# Shaping a minibinder against a SnoaL-like protein

The target is a SnoaL-like domain-containing protein from Streptomyces, and the sequence used here may be just one domain of it. The binding site runs across several strands and their neighboring loops, with a helix at one edge.

Target sequence: MELATVLDRLAVDTLVTEYARAVAGGDPEACRPLCVPGAVLDDPVLDVRQENRGRTVPRPEGRDEGPRPYQHLIVNRRVAFERREGEVGDLAVVDADFVTPMRSNGPGRIADTVRGGRYRMRGVRTAEGWRLSEVVAQEVWQGGASVAGPN

Starting binder, 86 residues: KDKDKDKDDDEDDDDRKKMRKEIAELLALLLRLQKRFAKYGSEYQREILQAIIDALEFARNSGNMKQVLYVLKQAVSEFFSNYVSS

Folding the sequences together gives this model.
């Protein structure tokens, strides 16, 4: 594998890792530098906190909300290039699986539930380097509450 | 013989037992690894490892065991490839 190809693959894979960290950290500002302006983010893990948007009343932390992510594992990553000319406008596609342990009411529980699915992501080479242009979650599933009773 | 619900239950129970055994084996491996990474790992590596352990414990207690285990086996494999075998 040529060095330039390895570096491009590493750069795209790094974007995926940094996206996972941003989602797990719950800071929407952390996603912005990873993406082009107007990037499409169709990801239910990102949307968990947005259920409460549009309300004008302050909402106390932990009052009436479901579990929140505290880690976001993106695995089984497959990076392919649809265009790789070594110039602005090159295109990458990433397919991956993800799993997201979630908890309520802060640290003190291992996990209340786990969400998962598949990602289709797209990246584009810009003048500033590779950036995400699309993240779409597909085949999303969620585990229920723990089954009562030991094994 | 066609009324042998134990055979039908055994097959479904057998699959669940196999998955629980696999989860237990993975947890045992990861908990030993966690002790080593407490000494030599970065904070990020320890957080990833703890998250995999958390999700496996959830899967052991969950009716949605198969989907969670499939993805977590990939996460374990990649953790080893990235931070243990390389």
């Amino acid at each position: 594998m040529e060095l330039a190809t390895v570096l491009d693959r590493l750069a795209v894979d790094t974007l995926v890792t940094e996206y996972a960290r941003a989602v797990a950290g719950g800071d929407p500002e952390a996603c912005r530098p990873l993406c082009v302006p107007g990037a499409v983010l169709d990801d239910p893990v990102l949307d968990v906190r947005q259920e409460n948007r549009g309300r004008t009343v302050p909402r106390p932390e932990g009052r009436d909300e479901g579990p929140r992510p505290y880690q976001h594992l993106i695995v089984n990553r497959r990076v392919a290039f649809e265009r790789r000319e070594g110039e602005v406008g090159d295109l990458a596609v990433v397919d991956a699986d993800f799993v997201t342990p979630m908890r309520s009411n802060g640290p003190g529980r291992i996990a209340d539930t786990v969400r998962g699915g598949r990602y289709r992501m797209r990246g584009v080479r810009t003048a500033e380097g590779w950036r995400l242009s699309e993240v779409v979650a597909q085949e999303v599933w969620q585990g229920g509450a723990s089954v009562a009773g030991p094994n | 013989k066609d009324k042998d619900k134990d055979k039908d239950d055994d097959e479904d129970d057998d699959d669940r037992k196999k998955m629980r055994k696999e989860i237990a084996e993975l947890l045992a491996l990861l908990l030993r690894l966690q002790k080593r990474f407490a000494k030599y790992g970065s904070e990020y590596q320890r957080e990833i490892l703890q998250a995999i352990i958390d999700a496996l414990e959830f899967a052991r207690n969950s009716g949605n065991m198969k989907q969670v285990l499939y993805v977590l086996k990939q996460a374990v494999s990649e953790f080893f490839s990235n931070y243990v075998s390389s």

All structures and binding effects here come from computation, not measurement. Each step makes two replacements in the parent sequence, the best design so far, and is compared with it. Replacements are always in the binder, and target residues are marked as such.

## Where helices 2 and 3 meet the target

Step 1 makes R20Q and E78P. R20, in helix 1, has no lasting contact, while E78, in helix 3, rests on target V75 and hydrogen-bonds to the backbone of target N76. Is the pair expected to increase affinity? No, a decrease is expected, and no reliable bound arrangement emerges. Proline cannot make that hydrogen bond and tends to disrupt helices, which may be the cause.

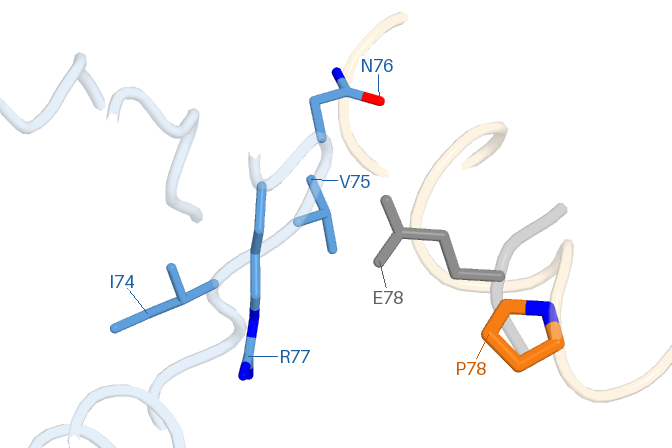
E78P beside target V75 and N76, with the old side chain in gray, the new one in orange and target residues in blue. Dashes in these pictures mark polar contacts in a single prediction; the description keeps to bonds found in a majority of the models.

Step 2 makes V71Y and Q74N in helix 3, where V71 lies against target D97 and V99, and Q74 against target V75 and N76. What is the expected effect on binding? It should weaken. The binder cannot be placed with confidence. Tyrosine may be too bulky for the valine's space, and the shorter asparagine may fall short of its partners.

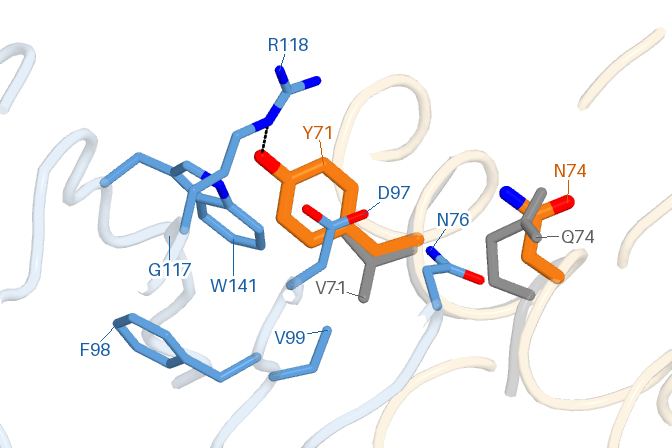
V71Y and Q74N near target N76, D97 and V99.

Step 3 makes I48A and E57K in helix 2. I48 only grazes target Q71 and L73, and E57 grazes target I110. True or false: these would boost predicted affinity. False; it drops sharply, leaving the binding geometry uncertain. Such light contacts do not explain the loss, though I48 may support the binder's own fold.

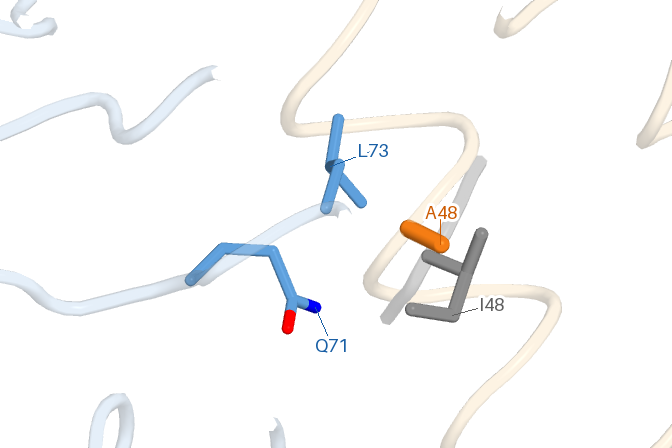
I48A near target Q71 and L73.

Step 4 makes N64H and E78D. N64, in the loop before helix 3, brushes target W141, Q142 and G143, and E78 holds target V75 and N76. Should affinity rise? No, it is expected to fall. H64 settles against target W141, but D78 only skims target I74 and V75 and loses the hydrogen bond. Aspartate keeps the charge with one carbon less, so reach may matter here.

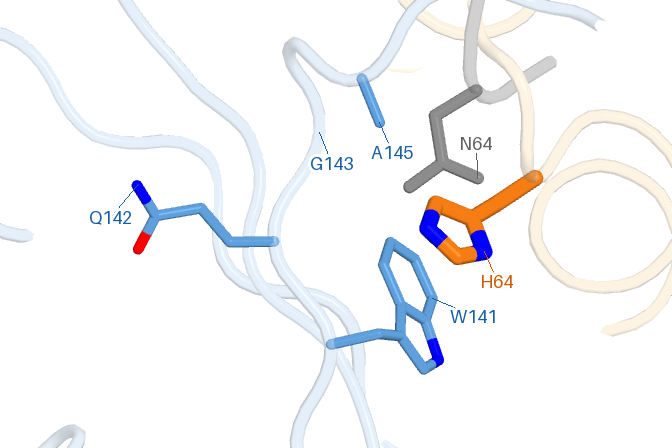
N64H beside target W141, Q142 and G143.

Step 5 makes V71F and A75L in helix 3. V71 sits on target D97 and V99, while A75 just reaches target V75. How is binding expected to respond? It should be much weaker, and no dependable complex is found. As with tyrosine, a ring at 71 may crowd the strands, although the leucine adds bulk too.

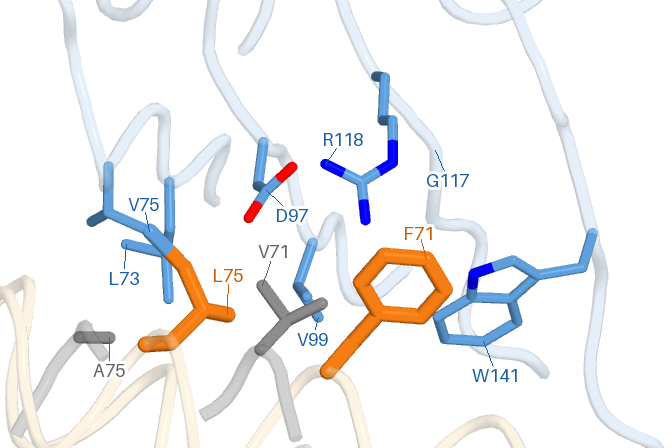
V71F and A75L near target L73, V75, D97 and V99.

Step 6 makes I48F and E78R. I48 lightly touches target Q71 and L73, and E78 engages target V75 and N76. True or false: the modelled binder would grip more tightly. False; predicted affinity falls steeply and the placement is unreliable. Arginine reverses the charge and cannot accept a hydrogen bond as glutamate can, while phenylalanine may fit poorly at 48. Either could be responsible.

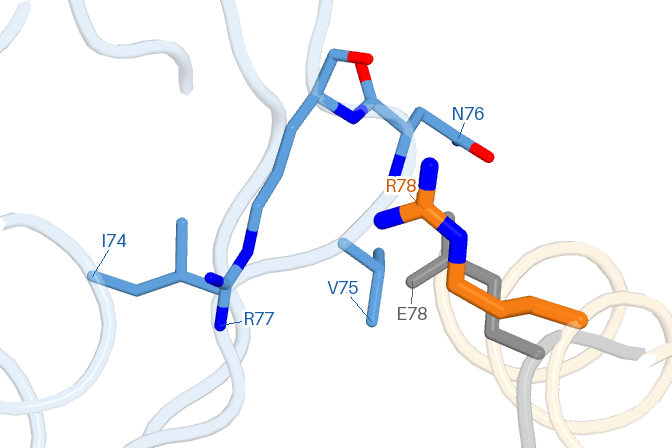
E78R near target V75, N76 and R77.

## Helix 2 and its neighbors

Step 7 makes D54S and Q67E. D54, in helix 2, hydrogen-bonds to target Y70 and leans on both it and target I110. Q67, in helix 3, lies on target W141. Is stronger binding expected? No, a large decrease is predicted, with no trustworthy complex. Serine may be a poor substitute for a carboxylate facing the tyrosine, and a new charge beside tryptophan may add to the cost.

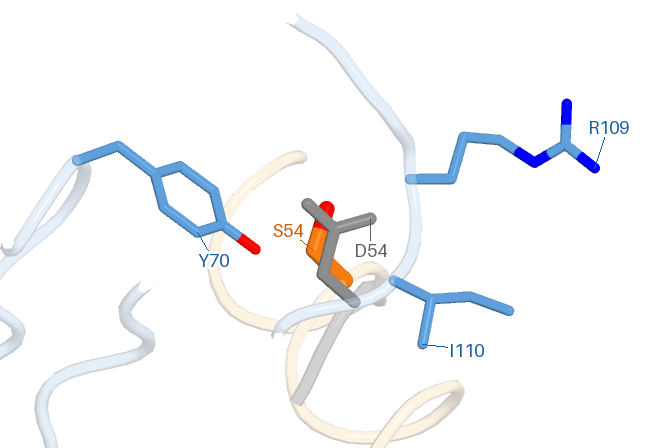
D54S near target Y70, R109 and I110.

Step 8 makes D54A and A75K. D54 is bonded to target Y70, and A75 sits at the edge of target V75. What should happen to binding? It is expected to diminish greatly, and the binder's position is unresolved. Alanine offers no side-chain hydrogen bond, and lysine brings a long, charged chain toward a hydrophobic residue. Both are plausible causes.

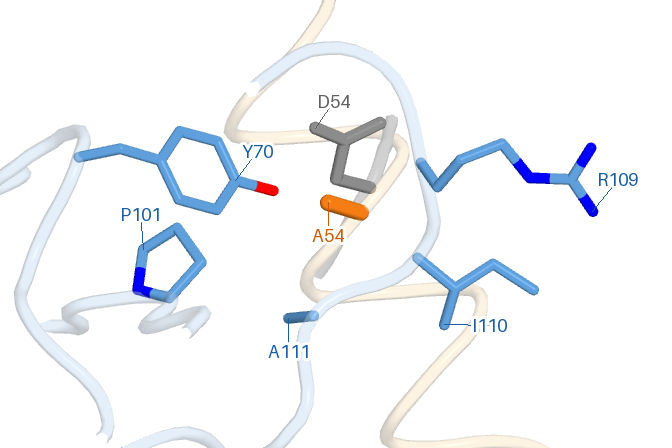
D54A near target Y70 and I110.

Step 9 makes Y44E and A55I in helix 2. Y44 rests against target R21, and A55 scarcely reaches target V114. True or false: predicted affinity would go up. True, it rises, and this design becomes the parent sequence. E44 forms a salt bridge with target R21, while I55 fits against target V99, P101 and V114. Charge pairing and fuller cover of a hydrophobic patch could each help, and the step does not separate them.

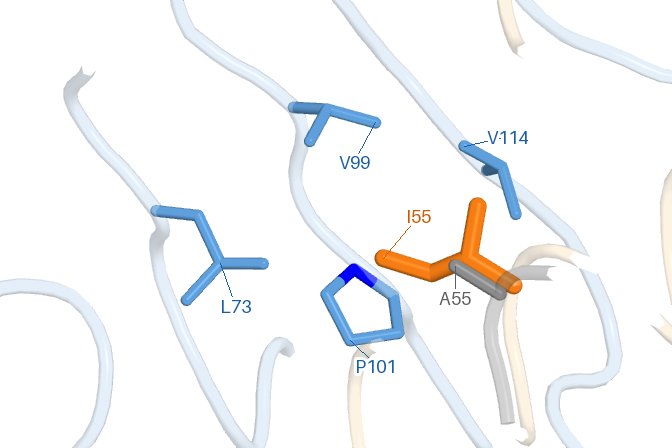
A55I among target L73, V99, P101 and V114.

Step 10 makes A51F and F58Y in helix 2. A51 lies against target Q71, and F58 spans target D112, T113, V114 and G143. Is an increase in affinity expected? No, a large decrease is, and no convincing bound structure appears. A ring may not fit where a methyl group already meets the target, and the added hydroxyl at 58 may be hard to bury.

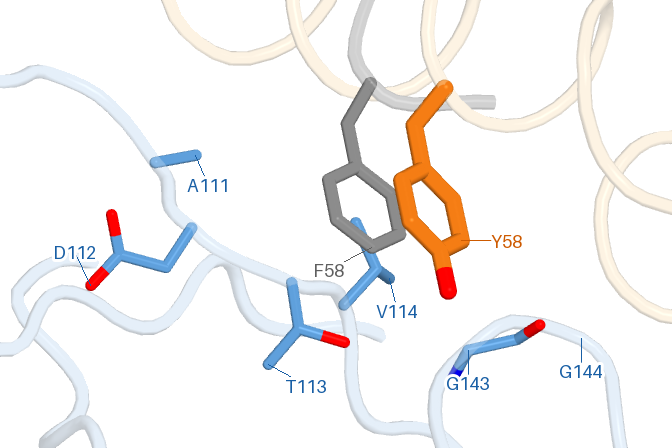
F58Y beside target D112, T113, V114 and G143.

Step 11 makes S62Q in the loop and A75L in helix 3. S62 brushes target G144, and A75 brushes target V75. What is the predicted effect? Weaker binding. Q62 still only grazes target G144, whereas L75 nestles against target L73, V75 and V99. These added contacts do not explain the decline. Leucine may strain the fit, or serine may help shape the loop.

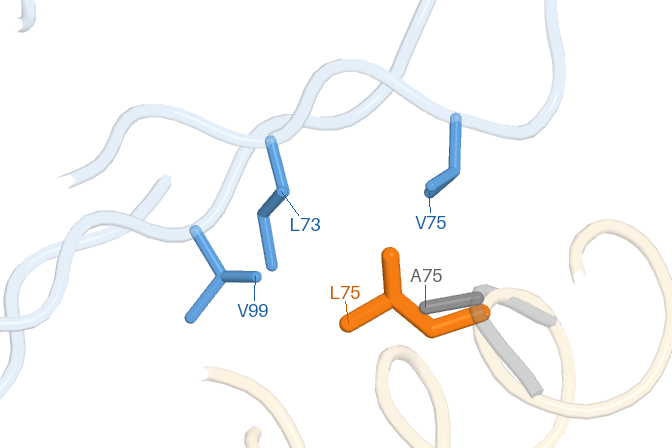
A75L against target L73, V75 and V99.

Step 12 makes I52V and I55T in helix 2. I52 is in faint contact with target L73, while I55 covers target V99, P101 and V114. True or false: these would raise predicted affinity. False; it goes down. V52 keeps the faint contact, but T55 retains only target V114. The smaller, polar threonine probably covers this hydrophobic patch less well, though the trim at 52 may contribute.

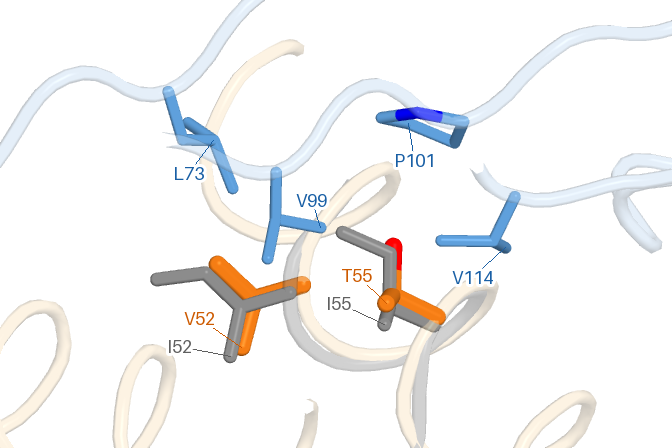
I55T and I52V near target L73, V99, P101 and V114.

## The connecting loop and the flanking helices

Step 13 makes Y70F and V71A in helix 3. Binder Y70 skims target N76 and D97, and V71 rests on target V99. Is affinity expected to increase? No, it should stay about the same, and the parent sequence is kept. F70 remains peripheral, and the backbone of A71 hydrogen-bonds to target N76. A75 now presses on target V75, while E78 loses both its contacts. The helix seems to trade one set of contacts for another.

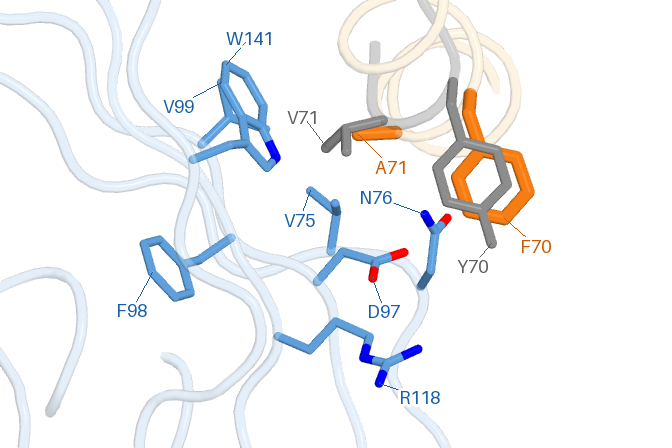
V71A and Y70F near target V75, N76, D97 and V99.

Step 14 makes V71I and E78S. V71 meets target V99, and E78 meets target V75 and the backbone of target N76. What change in binding is expected? A decrease. I71 touches both target D97 and V99, but S78 makes no lasting contact. Serine is probably too short, and here the extra packing does not appear to make up for it.

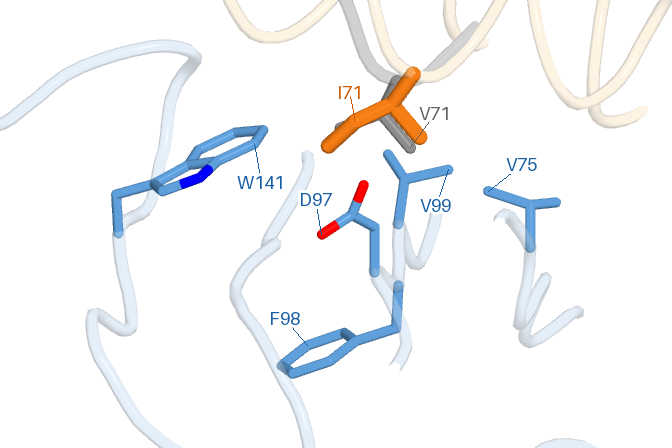
V71I beside target D97 and V99.

Step 15 makes D54E and S62A. D54 hydrogen-bonds to target Y70, and S62 just reaches target G144. True or false: predicted affinity would improve. False; it declines. E54 keeps the hydrogen bond and A62 keeps the light touch, so the contacts leave the result unexplained. The longer acid may fit less comfortably, or the loop may miss serine's hydroxyl.

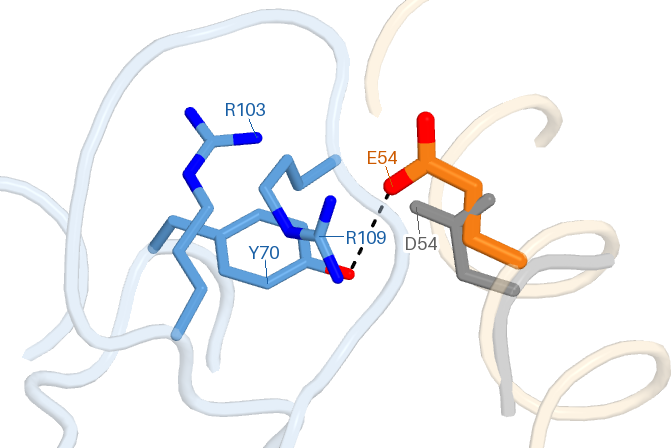
D54E near target Y70, R103 and R109.

Step 16 makes E44V and G63N. E44 has its salt bridge to target R21, and G63, in the loop, has no stable contact. Is tighter binding expected? No, little change is predicted, so the parent sequence stands. V44 loses touch with the target, while N63 gains a backbone-to-backbone hydrogen bond with target G144. The two may cancel, or neither may matter much.

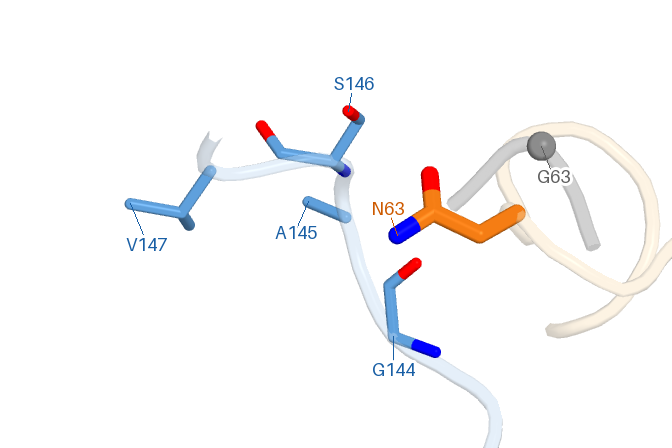
G63N near target G144 and A145, with the old binder laid onto the new pose.

Step 17 makes S62A and Q67L. S62 grazes target G144, and Q67 lies along target W141. What is the expected effect on binding? It should diminish. L67 stays on target W141 and M65 gains contact with target G143, but A62 loses its contact. All three designs that replace S62 fare worse, hinting at a role in loop shape, though leucine may share the blame.

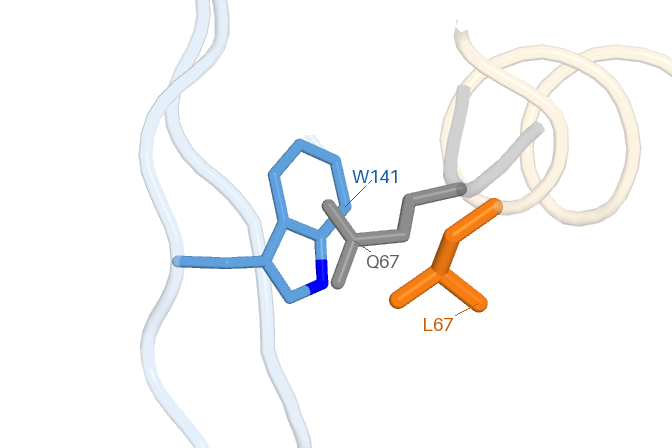
Q67L beside target W141.

Step 18 makes G63D in the loop and L72M in helix 3. G63 has no lasting contact, and L72 in this parent sequence only brushes target V99. True or false: predicted affinity would rise. True, and this design becomes the parent sequence. D63 makes no stable contact either, but M72 settles onto target V99. Flexible methionine may reach the valine more easily, although aspartate could help indirectly by steadying the loop.

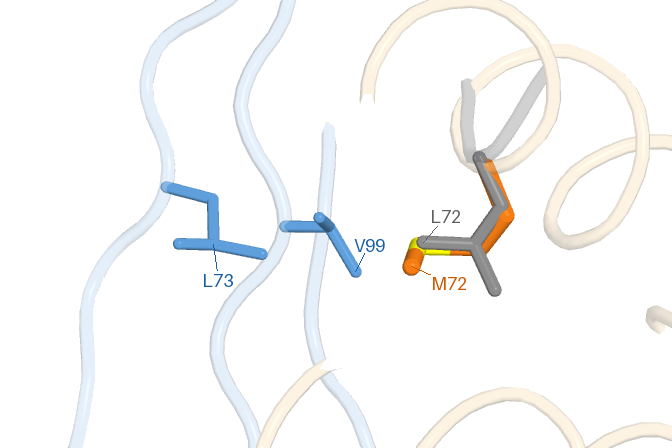
L72M near target L73 and V99.

Step 19 makes A51G and E78D. A51 rests on target Q71, and E78 holds target V75 and N76. Is affinity expected to increase? No, a decrease is expected. G51 only skims target Q71 and P101, and D78 stays on target V75 but again lacks the hydrogen bond. Lost reach at both positions is a likely reason, and glycine may also loosen helix 2.

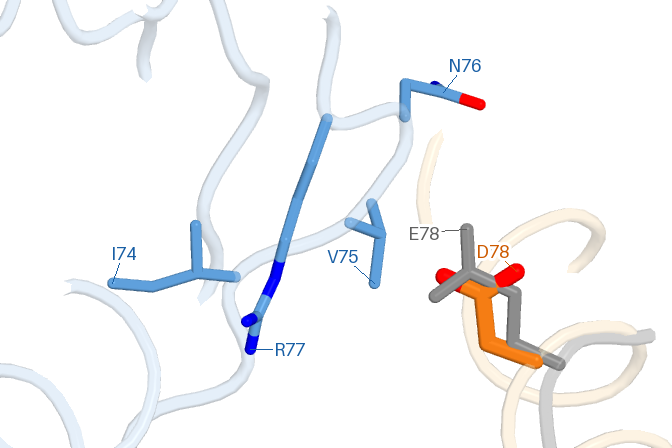
E78D near target V75 and N76.

## The whole interface

The best design comes from step 18 and carries Y44E, A55I, G63D and L72M. It is predicted to bind far better than the starting binder, and its interface is modelled with confidence.

Final sequence: KDKDKDKDDDEDDDDRKKMRKEIAELLALLLRLQKRFAKYGSEEQREILQAIIDILEFARNSDNMKQVLYVMKQAVSEFFSNYVSS

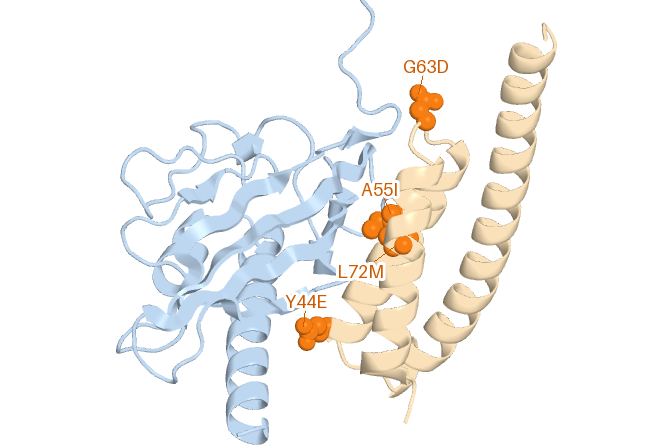
The final complex, with the target in pale blue, the binder in pale orange and side chains that differ from the start as orange spheres.

The predictions favor hydrophobic cover of the target's strands: isoleucine at 55 over target V99, P101 and V114, valine at 71 and methionine at 72 on target V99, and phenylalanine at 58 beside target V114 and G143. Binder N64, Q67 and V68 gather around target W141, while Q74 lies on target V75 and N76.

Around this core, the models favor acids of particular lengths: aspartate at 54 for target Y70, and glutamate at 78 for the backbone of target N76, though a repacked helix can do without that bond. Glutamate at 44 pairs with target R21 but may be dispensable. Alanine at 51 and 75, isoleucine at 48 and serine at 62 appear worth keeping.

The predictions argue against rings at 51 or 71, long side chains at 75, a small polar residue at 55, and removing the acid at 54 or shortening the one at 78. Because every replacement comes with a partner, these preferences are inferences from pairs.